Shaping a minibinder against a bacterial four-helix bundle

The target is a four-helix bundle protein from bacteria, possibly one domain of a larger chain. The binder is an 87-residue minibinder with three helices.

Target sequence: MRNYKKYEVWELSHHLVKEIYLVTSQYPKEELFGLISQIRRAAISIPNNIAEGCGRWTDKEFGRFIDISIGSANETEYLLLLSMELNYISKEKYQILSQQLNLIRQKLIQLRKVLGFTQEAGSRKH

Starting binder: GISEADKKVANKKIKELQKELNAALAKLKALKAAKDKDKNAISAASQEILFLRLDQRLAINFRDGKSPKDFLDFYEKALDAKIKELQ

This is the structural model for those sequences.
């Protein structure tokens, strides 16, 4: 069984969750159960689905949770873009967070390829 | 400070989330008691409970003027407990 805390992408995404909580604490209180809640849920889903997938026995099941994490990273970036366009965060802050999300997404895609390659390696190759 | 109107909104939300949380906890209990357990349904119910608890903590901390650090500490404990329970 996999230990999720050993995955760098989990640690990066966990750190991002903390950053997003700090950043969104500055949003207008009117967004508390709107945009704040939505961004925080999307951000938490990244490390949460990595950790959930690590508790599964097969690479196929792990890969499914990694796909969910990738989707959550995309949603988080969109909601941060919206936050910038609504002037809740600066363009500079958006760019910093977007770069962190891009690194996380790249590592998730790389992990997903390894899991897919492992599945293909279980089949005969030419 | 937190206005009385803000406290009323937070308290209403806390009550709504408690009702949802109670329903989600009952659903998880039923799924775990089922003769033919559905791992994916149990996982989905556990995730819903996590998010409901986090939203409720957010509303409590808003009402009580708690810092973002208090919420982050709660989140880390809730995540660890959820993962341990699923193993």
């Amino acid at each position: 069984m996999r230990n999720y805390k050993k995955y760098e992408v989990w640690e990066l995404s966990h750190h991002l969750v903390k950053e997003i909580y700090l950043v969104t604490s500055q949003y207008p209180k009117e967004e508390l159960f709107g945009l704040i809640s939505q961004i925080r849920r999307a951000a938490i889903s990244i490390p949460n689905n990595i950790a959930e997938g690590c508790g599964r026995w097969t690479d196929k099941e792990f890969g499914r949770f990694i796909d969910i994490s990738i989707g959550s990273a995309n949603e988080t970036e969109y909601l941060l873009l919206l936050s910038m366009e609504l002037n809740y965060i600066s363009k500079e802050k958006y760019q910093i967070l977007s770069q962190q999300l891009n690194l996380i997404r790249q590592k998730l895609i790389q992990l997903r390829k390894v899991l897919g390659f492992t599945q293909e390696a279980g089949s005969r190759k030419h | 400070g937190i206005s009385e109107a803000d406290k009323k909104v937070a308290n209403k939300k806390i009550k709504e989330l408690q009702k949802e949380l109670n329903a989600a906890l009952a659903k998880l209990k039923a799924l775990k008691a089922a003769k033919d357990k559905d791992k994916n349904a149990i996982s989905a119910a556990s995730q819903e409970i996590l998010f409901l608890r986090l939203d409720q903590r957010l509303a409590i901390n808003f009402r009580d003027g708690k810092s973002p650090k208090d919420f982050l500490d709660f989140y880390e404990k809730a995540l660890d407990a959820k993962i341990k329970e699923l193993q």

The site is mostly helical. On the target it takes in Y4 and W10, the face from H14 to K29, the patch around L32 and loop residue F33, and the stretch from S37 to E52, with R56 and R64 at one edge. The binder meets it mainly through helices 2 and 3.

Each trial makes one swap in the incumbent, the best design so far, and is compared with it. All structures, and all verdicts on whether binding rises, falls or holds, are computed rather than measured.

Problem: In trial 1, is the K82->Y variant predicted to bind less well than the incumbent?

Solution: Yes, less well. The binder's K82, on helix 3, hydrogen-bonds to target N48 and forms a salt bridge with target E52. Tyrosine has no positive charge to offer that glutamate, which may explain the loss. The variant cannot be placed on the target reliably, so its contacts are unknown. K82 stays.

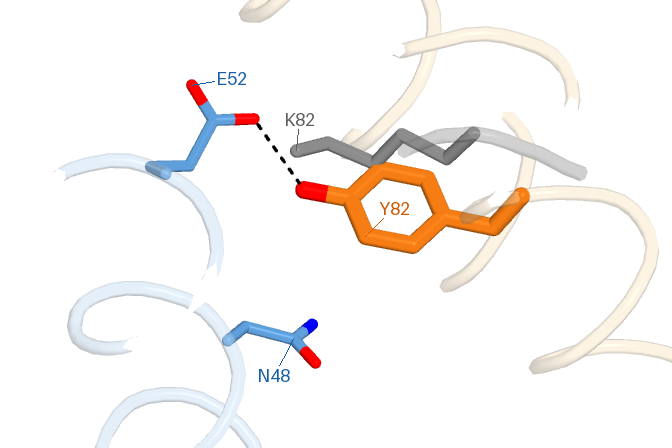
K82->Y beside target N48 and E52, with the old side chain gray, the new one orange and target residues blue. In every panel, a dashed line is a polar contact in that particular model; a bond that most other predictions lack is treated as absent in the text.

Problem: Can you tell how predicted binding shifts, if at all, with L86->N in trial 2?

Solution: It hardly shifts. The binder's L86, at the end of helix 3, only grazes target E52, and asparagine does likewise. With so little contact, polarity seems to matter little here. L86 stays.

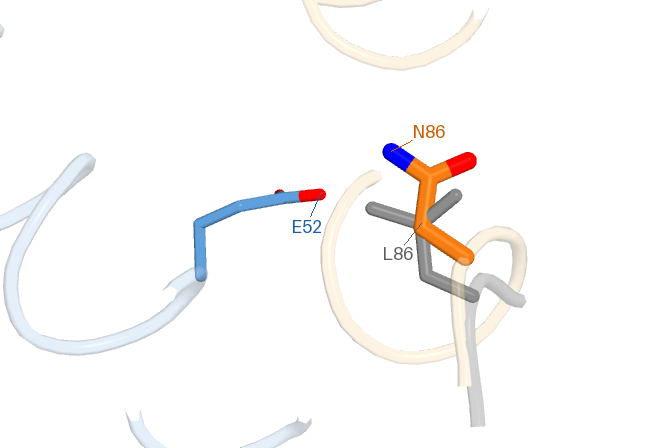
L86->N with target E52.

Problem: Pick the word for predicted binding after F71->S in trial 3: stronger or weaker?

Solution: Stronger, by a wide margin. On binder helix 3, both phenylalanine and serine rest against target Y21. Elsewhere, the backbone of binder K39 gains a hydrogen bond to target R56, while binder D6 stops nestling against target K29. These changes do not readily explain so large a gain. Perhaps the bulky ring crowds the interface and serine lets the helix settle. The S71 design becomes the incumbent.

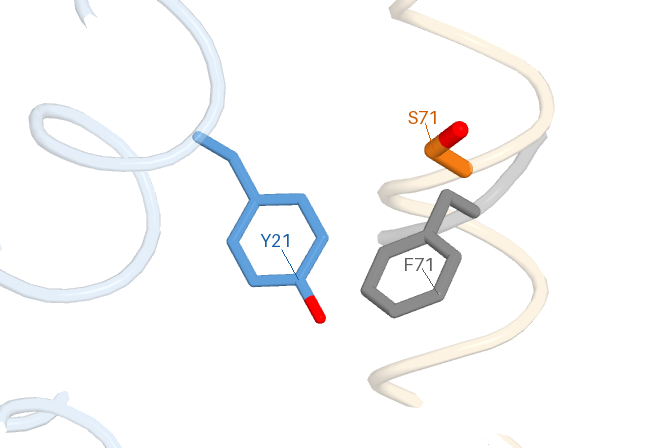
F71->S with target Y21.

Problem: Is modelled binding lower or higher after P68->H in trial 4?

Solution: Neither; it is essentially the same. The binder's P68, at the start of helix 3, lies against target S25. Histidine keeps that contact and finds no new partner, so its larger, polar ring appears to add little. P68 stays.

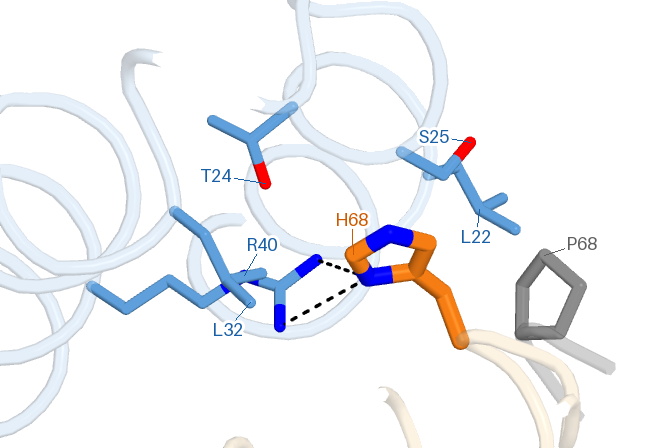
P68->H among target L22, T24, S25, L32 and R40.

Problem: Judge Y75->F in trial 5: does predicted binding drop?

Solution: No, it holds steady. Either ring, projecting from binder helix 3, sits against target H14, V17, Y21 and I44. This suggests that the ring makes the useful contact with this largely nonpolar patch and the hydroxyl is dispensable. Separately, binder K39 comes near the like charge of target R56. Y75 stays.

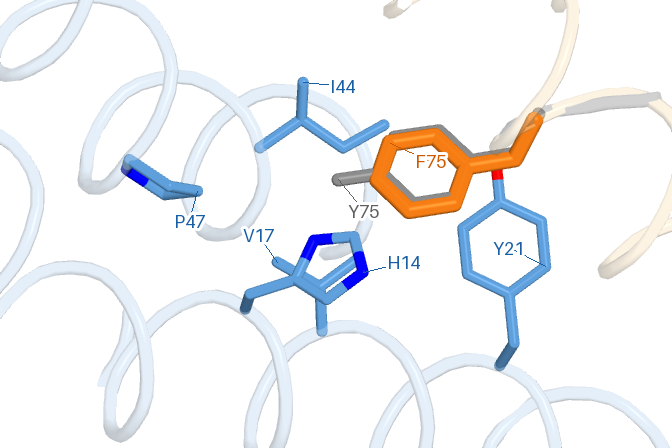
Y75->F among target H14, V17, Y21, I44 and P47.

Problem: In which direction does L79->F push predicted binding in trial 6?

Solution: Upward. The binder's L79, on helix 3, only brushes target H14 and N48. Phenylalanine settles against target Y4, W10, N48 and A51. The larger, flat side chain probably fills a hollow with aromatic walls that leucine leaves partly empty. F79 joins S71 in the incumbent.

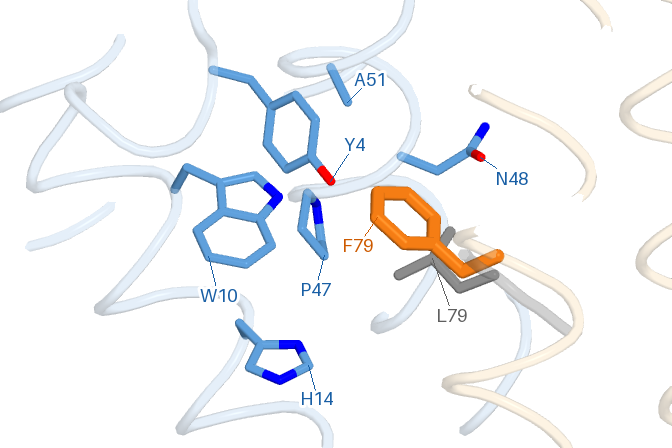
L79->F among target Y4, W10, H14, P47, N48 and A51.

Problem: In trial 7, is the N40->D variant expected to bind less well than the incumbent?

Solution: No, about as well. The binder's N40, on helix 2, hydrogen-bonds to target R56, whereas aspartate forms salt bridges with target R56 and R64. The binder's S71 and P68 backbone also gain hydrogen bonds to target R40, though S71 leaves target Y21. Pairing charges looks attractive, but exposed salt bridges compete with water and may yield little net benefit. N40 stays.

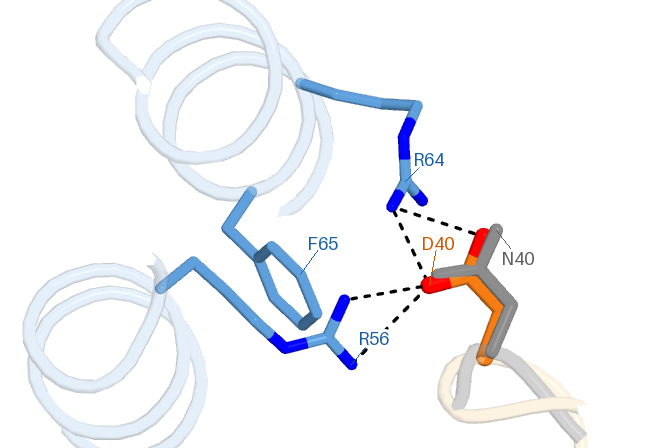
N40->D with target R56, R64 and F65.

Problem: How does modelled binding shift, if at all, with E76->P in trial 8?

Solution: It shifts downward. The binder's E76, in the middle of helix 3, forms a salt bridge with target K18, while proline makes no lasting contact. Binder Y75 gains contact and a hydrogen bond with target H14, and binder I83 loses target A51. Proline cannot donate the backbone hydrogen bond a helix needs, so distortion may matter more than the missing charge. E76 stays.

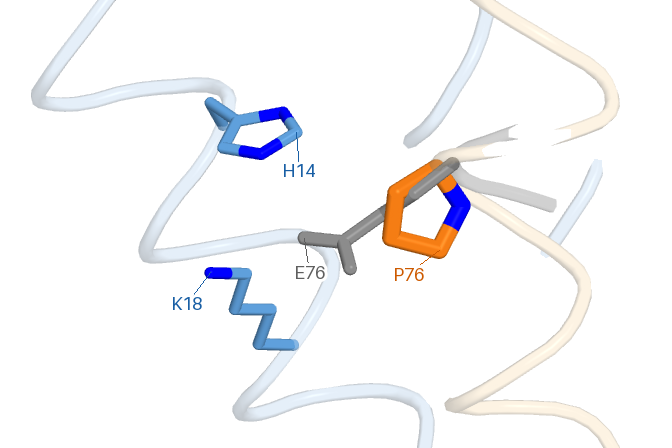
E76->P with target H14 and K18.

Problem: Stronger or weaker: which describes predicted binding after P68->V in trial 9?

Solution: Stronger. At the start of binder helix 3, proline touches only target S25, while valine also reaches target Y21 and L22. Binder L58 gains contact with target F33 as well. Since histidine brings no gain here, the likely advantage is a compact, branched, nonpolar side chain that fits this greasy surface. V68 joins S71 and F79 in the incumbent.

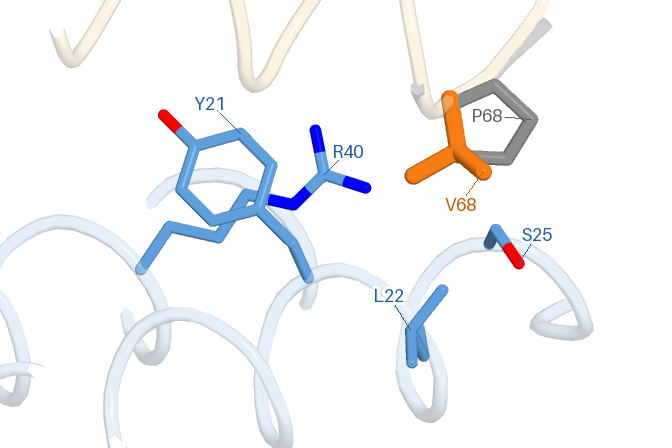
P68->V among target Y21, L22, S25 and R40.

Problem: Is predicted binding lower or higher after K39->R in trial 10?

Solution: Neither; it is about level. The binder's K39, on helix 2, hydrogen-bonds to target R56 through its backbone, and arginine preserves that bond. The new side chain also lies against R56, but brings positive charge close to positive charge, so attraction and repulsion may cancel. K39 stays.

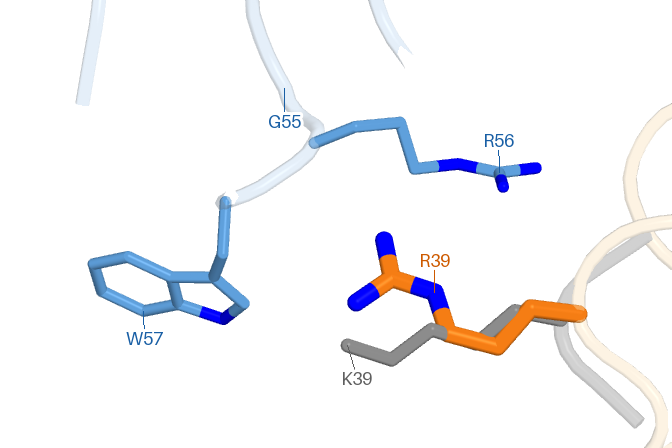
K39->R with target G55, R56 and W57.

Problem: Judge I83->L in trial 11: does computed binding drop?

Solution: No, it holds. The binder's I83, late in helix 3, touches target A51, whereas leucine leans toward target Y4. Binder F79 loses its contact with target W10, and binder K82 its hydrogen bond to target N48. This end of the interface apparently tolerates some rearrangement between similar nonpolar side chains. I83 stays.

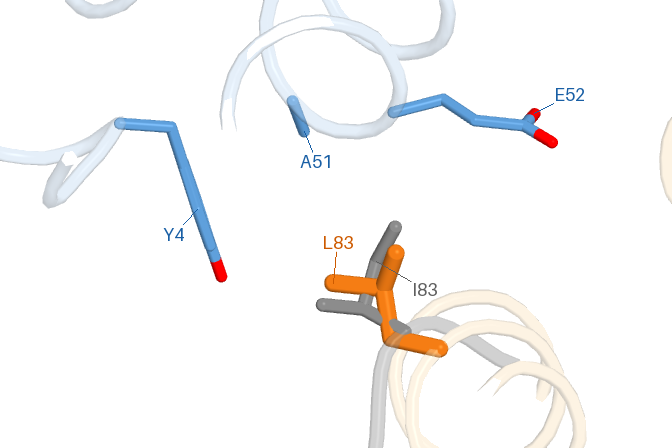
I83->L with target Y4, A51 and E52.

Problem: Which way does E76->Y push predicted binding in trial 12?

Solution: Nowhere; it stays put. In the present incumbent, E76 on binder helix 3 only skims target H14 and K18. Tyrosine rests against H14 to no evident advantage. The charge is thus expendable in this design, which supports the idea that proline's trouble here lies in the backbone. E76 stays.

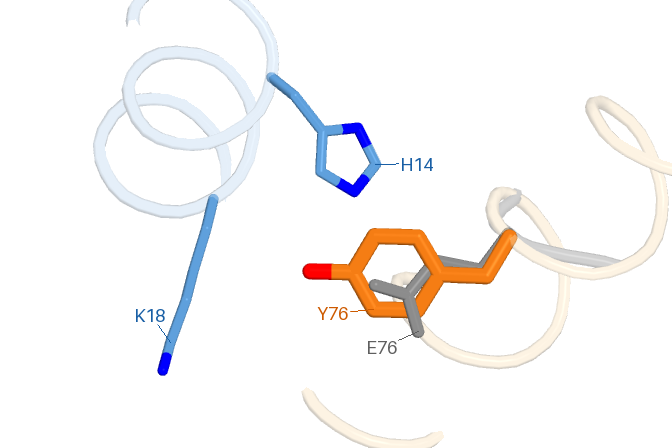
E76->Y with target H14 and K18.

Problem: In trial 13, is the D6->E variant predicted to bind less well than the incumbent?

Solution: No, just as well. The binder's D6, on helix 1, forms a salt bridge with target K29, and glutamate does too. A flexible lysine can presumably meet an acid of either length. D6 stays.

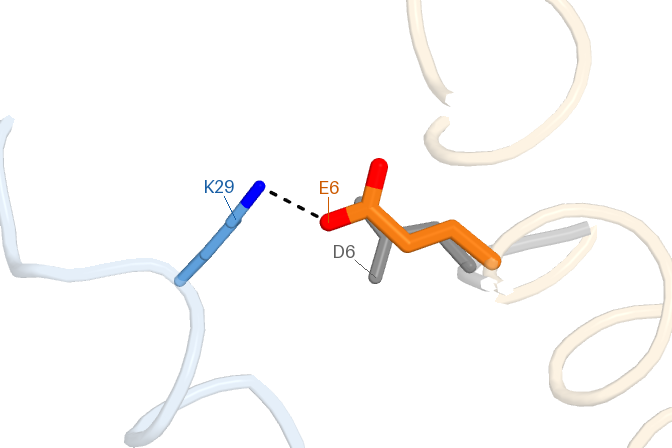
D6->E with target K29.

Problem: Can you say whether and how expected binding shifts with L54->P in trial 14?

Solution: It shifts sharply downward. The binder's L54, within helix 2, makes only glancing contact with target Y21 and I44, and proline retains just the touch on Y21. The wider changes say more. Binder L58 loses target F33, and binder V68 loses target Y21 and L22. Binder Q47 gains a hydrogen bond to target N48, and binder L50 meets target I44 and N48, but these do not compensate. Proline probably bends the helix and unsettles the neighbouring nonpolar contacts. L54 stays.

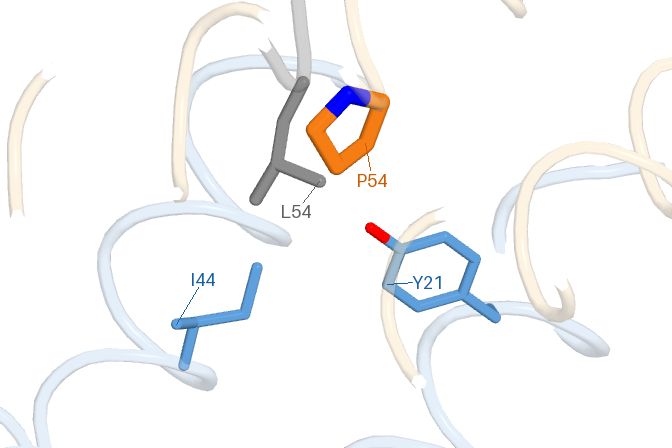
L54->P with target Y21 and I44.

Problem: Choose the word for modelled binding after L72->D in trial 15: stronger or weaker?

Solution: Weaker, and greatly so. The binder's L72, on helix 3, lies against target K18 and Y21. Aspartate scarcely reaches Y21 and forms no salt bridge with K18. Binder K69 picks up target S25, but binder L58 loses target F33, and binder V68 loses target Y21 and L22. The position seems to need a nonpolar surface against the tyrosine ring and the lysine's carbon chain, which a short, charged group cannot supply. L72 stays.

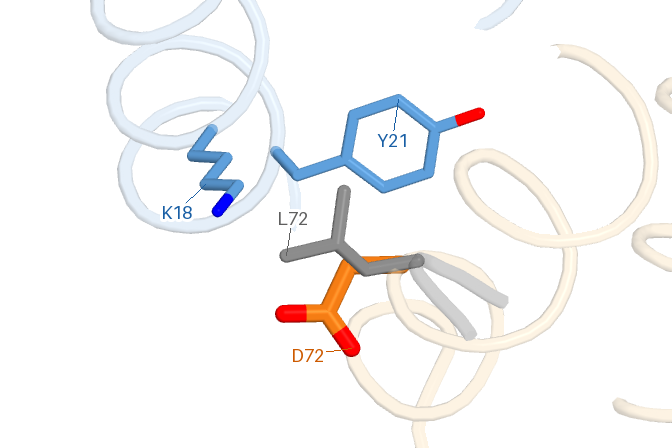
L72->D with target K18 and Y21.

Problem: Is predicted binding lower or higher after F79->L in trial 16?

Solution: Lower. Restoring leucine on binder helix 3 gives up the ring's contacts with target Y4, W10 and A51 and leaves only a faint touch on target N48. A new hydrogen bond from binder Q47 to N48 does not make up the difference. This mirrors trial 6 and strengthens the inference that the hollow suits an aromatic ring. F79 stays.

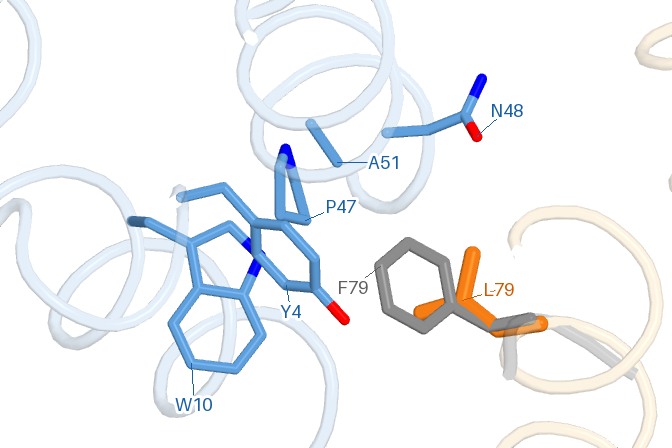
F79->L among target Y4, W10, P47, N48 and A51.

The best design overall is the one from trial 9, carrying F71->S, L79->F and P68->V. It is predicted to bind far better than the starting binder, and its interface is modelled with confidence.

Final binder: GISEADKKVANKKIKELQKELNAALAKLKALKAAKDKDKNAISAASQEILFLRLDQRLAINFRDGKSVKDSLDFYEKAFDAKIKELQ

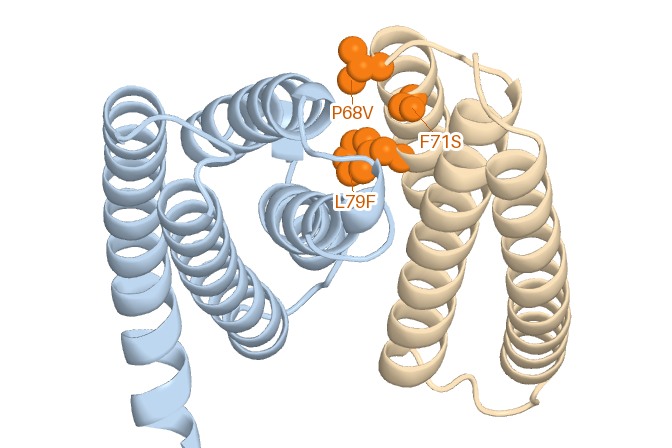
The whole final complex, with the target pale blue, the binder pale orange and side chains that differ from the start as orange spheres.

The predictions favor a binder whose helix 3 matches side-chain size to each part of the target. That means valine at 68 against target Y21, L22 and S25, a small serine at 71, and leucine at 72 against target K18 and Y21. Either tyrosine or phenylalanine serves at 75, over target V17 and I44. Phenylalanine is preferred at 79, beside target Y4, W10 and A51, and lysine at 82, facing target N48 and E52.

On binder helix 2, the model places F51 against target R41 and I44, D55 with target S37 and R41, and L58, A59 and F62 over the target's K29, L32 and F33 patch, although no trial tests these positions. Binder positions 6, 39, 40, 76, 83 and 86 each accept an alternative with little predicted change, so extra contacts there are not automatically gains. The predictions argue against proline within the helices at 54 or 76, aspartate at 72, bulky phenylalanine at 71, the smaller leucine at 79, and trading the positive charge at 82 for tyrosine.